The starting design is a 121-residue nanobody directed at a bacterial WYL domain-containing protein.

Target sequence: MLELIIDAINKRKEIIFTYSGLNRTAQPAAVGVSTAGNIVLRCFQTKGAHVTAGHEWDLCRVDQISNLSITENVFDDDPPNYRKGDRGMQKIFAEL

Starting nanobody: QVQLVESGGGLVQPGGSLRLSCAASGFTFSKASMYWVRQPPGKGLEWVSGILYDGSFQIYADSVEGRFTIIRDNDKKMVYLQMTSLKTEDTAVYYCAKGGGSDADSPLGYEGQGTQVTVSS

Predicted starting complex, target first:
Amino acid sequence: MLELIIDAINKRKEIIFTYSGLNRTAQPAAVGVSTAGNIVLRCFQTKGAHVTAGHEWDLCRVDQISNLSITENVFDDDPPNYRKGDRGMQKIFAEL
Amino acid sequence: QVQLVESGGGLVQPGGSLRLSCAASGFTFSKASMYWVRQPPGKGLEWVSGILYDGSFQIYADSVEGRFTIIRDNDKKMVYLQMTSLKTEDTAVYYCAKGGGSDADSPLGYEGQGTQVTVSS
Repeated sequence: MLELIIDAINKRKEIIFTYSGLNRTAQPAAVGVSTAGNIVLRCFQTKGAHVTAGHEWDLCRVDQISNLSITENVFDDDPPNYRKGDRGMQKIFAEL
Repeated sequence: QVQLVESGGGLVQPGGSLRLSCAASGFTFSKASMYWVRQPPGKGLEWVSGILYDGSFQIYADSVEGRFTIIRDNDKKMVYLQMTSLKTEDTAVYYCAKGGGSDADSPLGYEGQGTQVTVSS
């Protein structure tokens, strides 16, 4: 799973996955170790009834992600307000 | 009730090897990512290594990469840390931890007493 997420970040492809019982479609932005020590994915959610304007960013534990797939949808622009060097991570494995 | 019991620590010379063990109970081990953290003398906790719940991916702090190997056995509910090429700066109490609560911001669960590793001439 984590290698698939890294590949999607490097290729700038949208991903689909299940997290907290919800189906998510998101632009993966960074994967690493959070300051709390968990392996986490920072992503910008692009679809879903649960996604509200201004609340598209989410920080997900990789060990709670299921049903992950990489879509054919490539995103050329960085997600809104994306910055390299995620301050919520103490180690980054991949980032846009 | 979550229980994590660390063992396998000891006194070793620089360049030596040790294997730490962590026995886990009280949670669904096969669904939890597991971690090693350490506390050097007089310092805060330092993240050392992590392994995904299915063992498919292992991650290391830069300071230990290439020297330490994290291993899990889901049948026995065990996590190991194989340490080689030990250095004096690896001296610490080593703790096994599981992924925290339900949120990405939840601290790791440190339930055990830890096991002392001392690297000294």

Numbering runs sequentially along each chain, without an antibody scheme. All structures and binding outcomes here are computer predictions, and none has been measured.

The binder meets the target with its framework as well as its loops. Its Y35, W47 and I59 cover a strand surface formed by target V33, G37, N38, I39 and F93. Binder S33, L52 and Y53 sit against the helical V62 and D63, while binder D62 and E65 form salt bridges with target K91. The glycine-rich CDR3 loop hydrogen-bonds through its backbone to target N38 and R61. Each round modifies the template, meaning the best design so far.

## Round 1: S102E

The S102E variant shows essentially unchanged predicted binding. In CDR3, S102 only brushes target Y19, R61 and Q64. The glutamate variant gains a backbone hydrogen bond to Y19, but binder L52 loses contact with target V62, and these changes may offset each other. The template keeps serine.

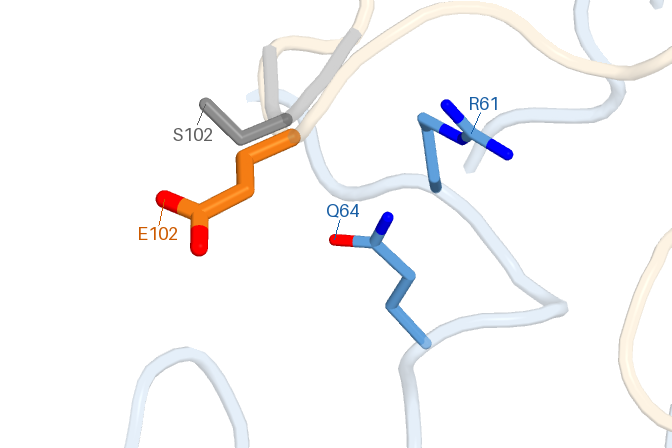
S102E beside target R61 and Q64, with the old side chain in gray, the new one in orange and target residues in blue. These views use one predicted model apiece and draw its polar contacts as dashes; some don't hold up in repeat predictions, and the text doesn't count them.

## Round 2: A104G

With A104G included, the binder is expected to outbind the template. The CDR3 alanine rests against target L59 and hydrogen-bonds through its backbone to N38. Glycine keeps that bond, adds one to S34 and pairs backbone to backbone with L59. Binder S102 also gains a backbone bond to target Y19. Removing the methyl group probably lets the loop settle closer to the strands. A104G is carried forward.

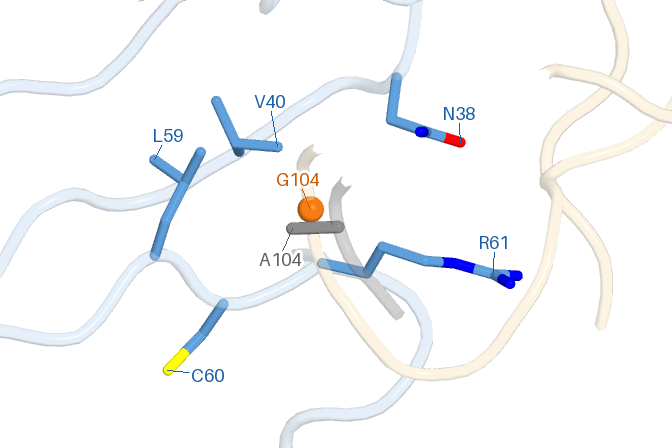
A104G among target N38, V40, L59, C60 and R61.

## Round 3: D103T+L108P

The binder with D103T+L108P is a far weaker predicted hit than the template. Binder L108 normally lies against target G37 and N38, while D103 only skims N38, L59 and R61. The variant cannot be placed reliably on the target. Proline may remove the leucine contact and distort CDR3, but its effect cannot be separated from the threonine's. Neither is kept.

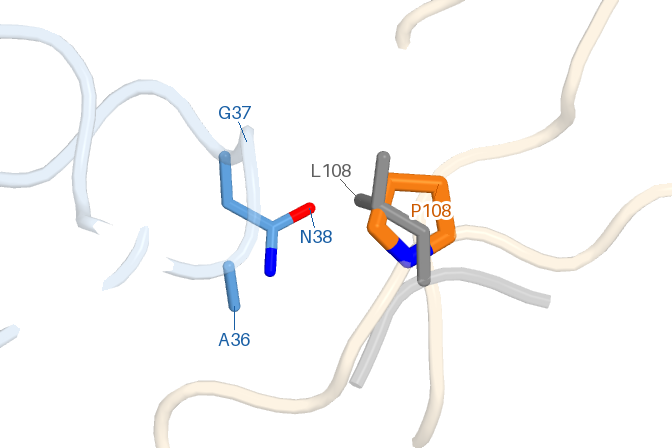
L108P near target A36, G37 and N38.

## Round 4: G101L

In this binder, G101L sharply reduces predicted binding. The G101 backbone hydrogen-bonds to target R61, and with leucine no dependable bound structure emerges. This part of CDR3 may need a conformation or a close approach that glycine allows, so glycine stays.

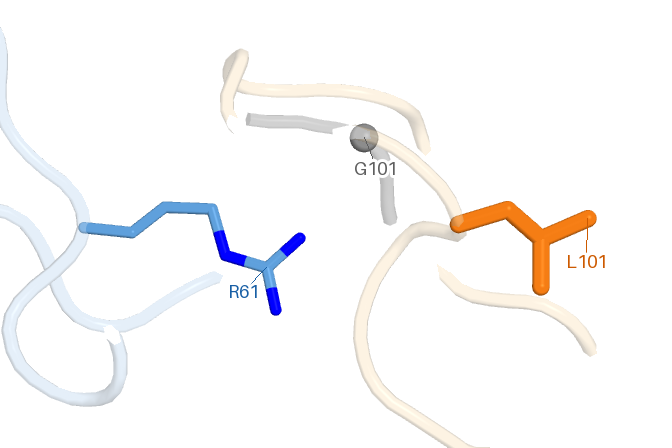
G101L next to target R61.

## Round 5: G104D

G104D is evaluated for its effect on binding, and the computed call is strongly unfavorable. The template's G104 makes backbone bonds to target S34, N38 and L59, whereas the variant's placement is uncertain. Both alanine and aspartate fare worse than glycine, which suggests little room for a side chain, and burying a charge could add to the cost. G104 is retained.

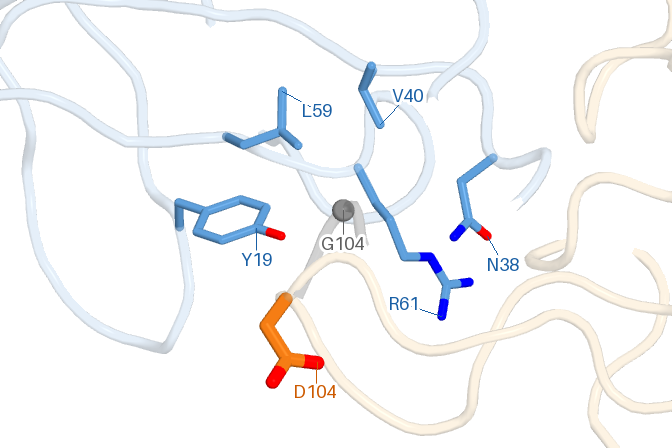
G104D laid onto the earlier design's pose, with target Y19, N38, V40, L59 and R61.

## Round 6: S33M+I59E

For S33M+I59E, the predicted binding verdict is strongly unfavorable. In CDR1, S33 hydrogen-bonds to target D63, while framework I59 nestles against target V33, I39, K91 and F93. The variant has no trustworthy pose. Methionine replaces a small polar group with bulk, and glutamate brings charge to a largely hydrophobic patch, so either could be responsible. Both are dropped.

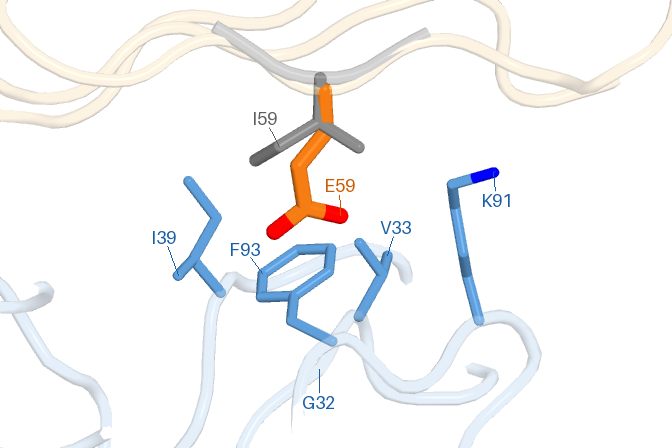
I59E laid onto the earlier design's pose, with target G32, V33, I39, K91 and F93.

## Round 7: D103V+S106T

The D103V+S106T variant shows greatly reduced binding in the prediction. Binder S106 makes a backbone bond to target N38, and D103 lies at the margin of the contact. How the variant would sit is unresolved. Both new side chains are beta-branched and might strain CDR3, though neither is tested alone. The template stands.

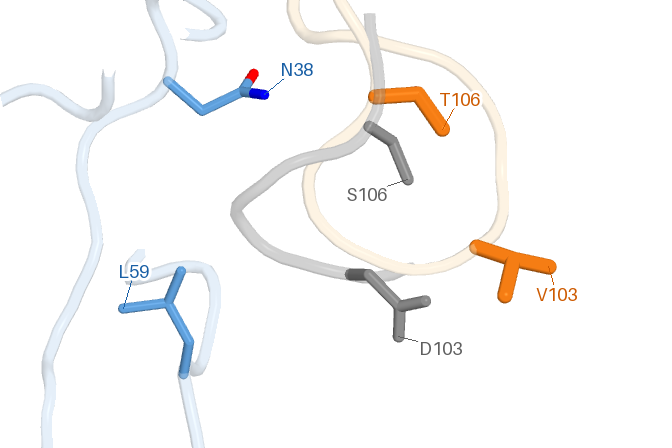
D103V and S106T with target N38 and L59.

## Round 8: G99Y+S102T

With G99Y+S102T, the binder is expected to fall far short of the template. Binder G99 lightly touches target N38 and R61, and the S102 backbone bonds to Y19. No reliable complex is obtained for the pair. A tyrosine ring could crowd the base of CDR3, but the threonine may also contribute. Neither is adopted.

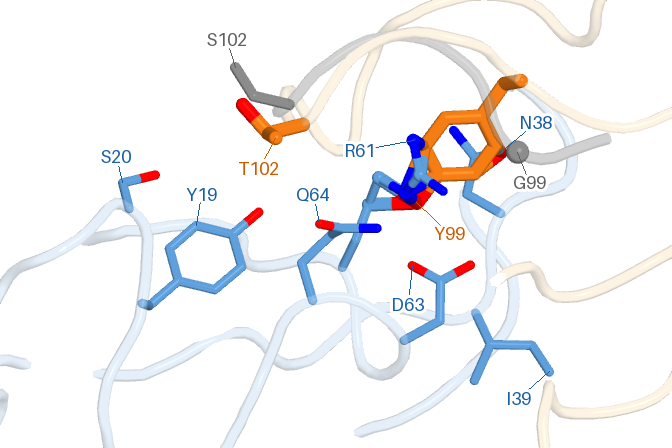
G99Y and S102T amid target Y19, S20, N38, I39, R61, D63 and Q64.

## Round 9: I59V

The binder with I59V is a far stronger predicted hit than the template. Valine is one carbon smaller, yet meets the same target residues: V33, I39, K91 and F93. Elsewhere, binder G99 gains a backbone hydrogen bond to target R61. A smaller hydrophobic side chain may let the whole binder seat better, although the local contacts do not explain so large a gain. I59V joins A104G in the template.

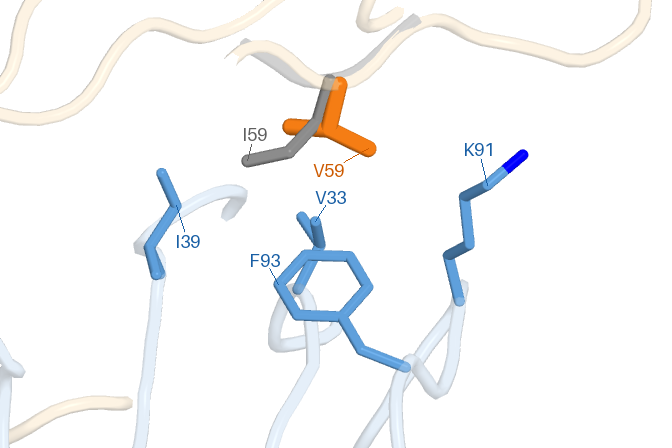
I59V against target V33, I39, K91 and F93.

## Round 10: P107F

In this binder, P107F lowers modelled binding. Proline and phenylalanine both merely graze target A36, so the larger ring adds no useful contact. The contacts leave the decline unexplained, though proline's rigidity may help shape CDR3. P107 stays.

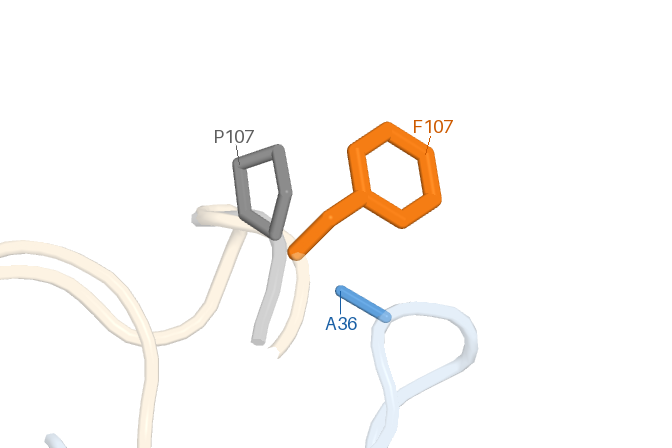
P107F beside target A36.

## Round 11: Y35R

When Y35R is assessed for binding, the computed call is strongly unfavorable. Just beyond CDR1, Y35 lies against target N38 and I39 and hydrogen-bonds to the I39 backbone. The arginine variant cannot be positioned with confidence. A flexible, charged chain probably cannot replace a flat ring that both covers the strand and holds a hydroxyl in place. Tyrosine is kept.

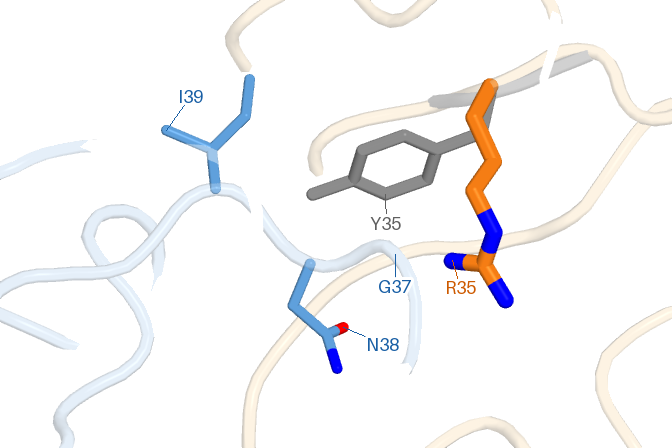
Y35R laid onto the earlier design's pose, with target G37, N38 and I39.

## Round 12: Y35H+I51T

For Y35H+I51T, the modelled binding verdict is strongly unfavorable. The pair replaces the tyrosine that bonds to target I39 and a CDR2 isoleucine that scarcely reaches the same residue, leaving the bound arrangement uncertain. Histidine may be too short to reproduce the bond, consistent with a need for tyrosine, but I51T could also disturb the binder's own core. Both are discarded.

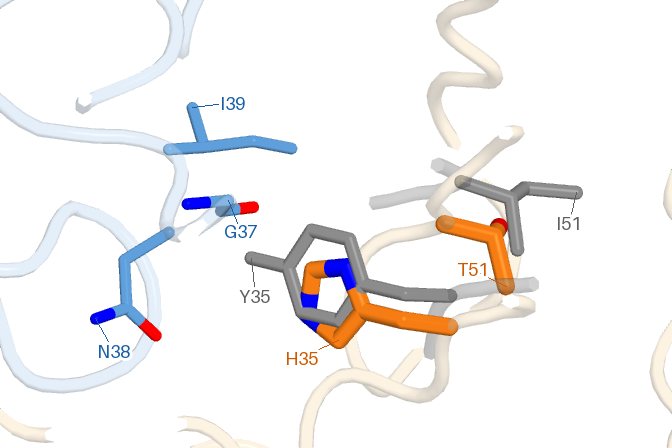
Y35H and I51T with target G37, N38 and I39.

## Round 13: F57V+S102H

The F57V+S102H variant shows much weaker predicted binding. In CDR2, F57 spans target L2 and F93, whereas valine reaches only L2. H102 preserves the backbone bond to target Y19. Binder L52 also loses target V62, and binder V59 loses V33 and K91. This pattern suggests a loosened hydrophobic patch, although the pairing prevents assigning it to F57V alone. The template is unchanged.

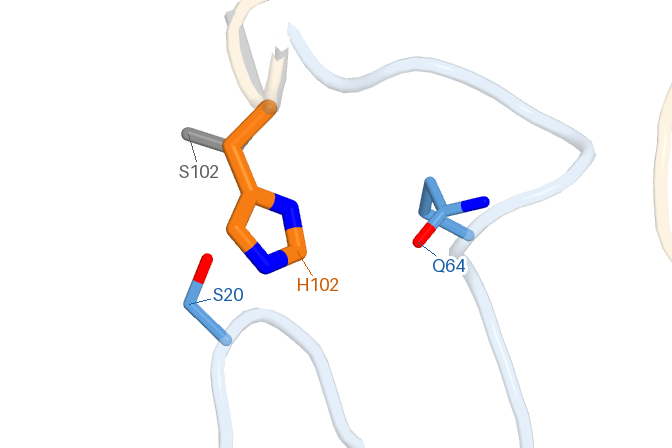
S102H near target S20 and Q64.

## Round 14: G101E

With G101E present, the binder is predicted to underperform the template by a wide margin. The backbone bond from this position to target R61 gives way to a glancing contact, and the bonds from binder G99 to R61 and S102 to Y19 disappear. Glutamate might seem a natural partner for arginine, but no salt bridge forms. As with leucine, adding a side chain appears to upset the loop, and G101 remains.

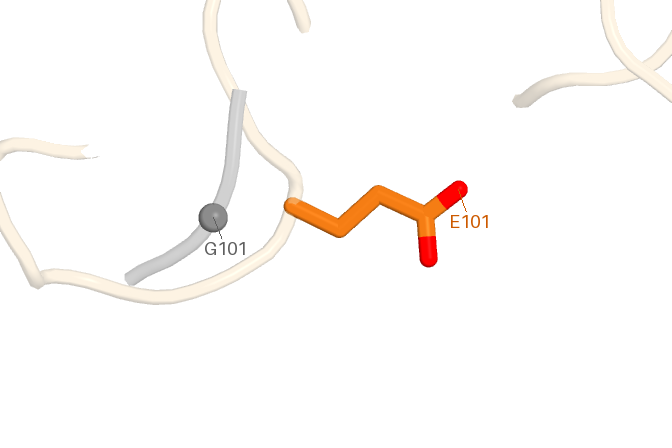
G101E with the old binder laid onto the new pose, where no target residue is close enough to be drawn.

## Round 15: G100D+P107Y

The binder with G100D+P107Y is a far weaker computed hit than the template. Binder G100 bonds through its backbone to target R61, while P107 hardly meets A36. The variant yields no convincing placement. Aspartate may disrupt the glycine run, and tyrosine may share the drawback of phenylalanine at 107, but their shares are unknown. Neither goes forward.

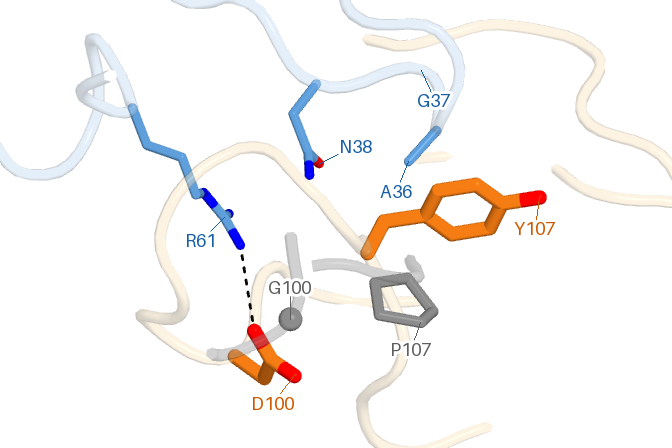
G100D and P107Y with target A36, G37, N38 and R61.

## Round 16: A32H+D103S

In this binder, A32H+D103S boosts predicted binding. In CDR1, A32 only brushes target D63, whereas histidine reaches R61 and hydrogen-bonds to it. S103 stays peripheral, adding a faint contact with target Y19 to those with N38, L59 and R61. The new bond is a plausible source of the gain, though neither substitution is isolated. Both enter the template.

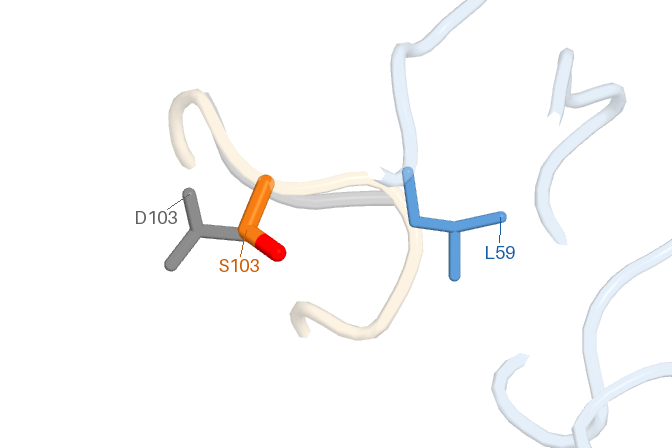
D103S beside target L59.

## Round 17: S33N+S103V

S33N+S103V is evaluated for binding, and the predicted call is strongly unfavorable. Binder S33 fits against target D63 and bonds to it through the backbone, while S103 makes only light contacts. The variant's position on the target is unclear. Asparagine may crowd D63, or valine may constrain CDR3. Both serines are retained.

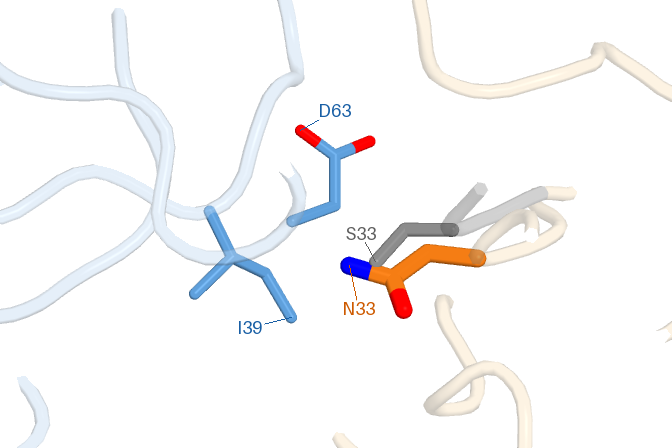
S33N near target I39 and D63.

## The resulting design and the target's preferences

The best design overall is A32H+I59V+D103S+A104G. It is predicted to bind far better than the start, and its interface is modelled with confidence.

Final sequence: QVQLVESGGGLVQPGGSLRLSCAASGFTFSKHSMYWVRQPPGKGLEWVSGILYDGSFQVYADSVEGRFTIIRDNDKKMVYLQMTSLKTEDTAVYYCAKGGGSSGDSPLGYEGQGTQVTVSS

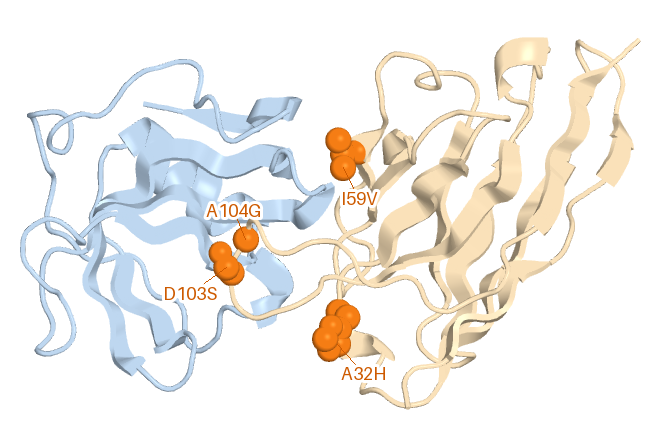
The whole final complex, with the target in pale blue, the binder in pale orange and the side chains that differ from the start as orange spheres.

The predictions favor a CDR3 that presents its backbone to the target. Binder G99, G100 and G101 bond to target R61, S102 to Y19, G104 to S34, N38 and L59, and S106 to N38. Single substitutions support glycine at 101 and 104, while the evidence at 99 and 100 comes only from pairs. Position 102 tolerates glutamate, and proline is preferred to phenylalanine at 107.

On the neighboring surface, the predictions favor aromatic and hydrophobic side chains of closely matched size. Binder Y35 supplies a ring and a hydrogen bond at target I39, and valine suits binder position 59 better than isoleucine. F57 bridges target L2 and F93, and L108 covers G37 and N38, though each is varied only in a pair. Binder W47, L52, Y53, Y60 and the D62 salt bridge to target K91 also contribute contacts but are untested. Near target R61 and D63, the favored design has a hydrogen-bonding histidine at binder position 32 and a small serine at 33.

The changes to avoid, on these predictions, are bulk or charge in place of the CDR3 glycines and the loss of Y35. Paired results also caution against charge at binder position 59, larger residues at 33 and beta-branched residues in CDR3. Target R61 appears better served by backbone hydrogen bonds than by acidic side chains placed in the glycine run.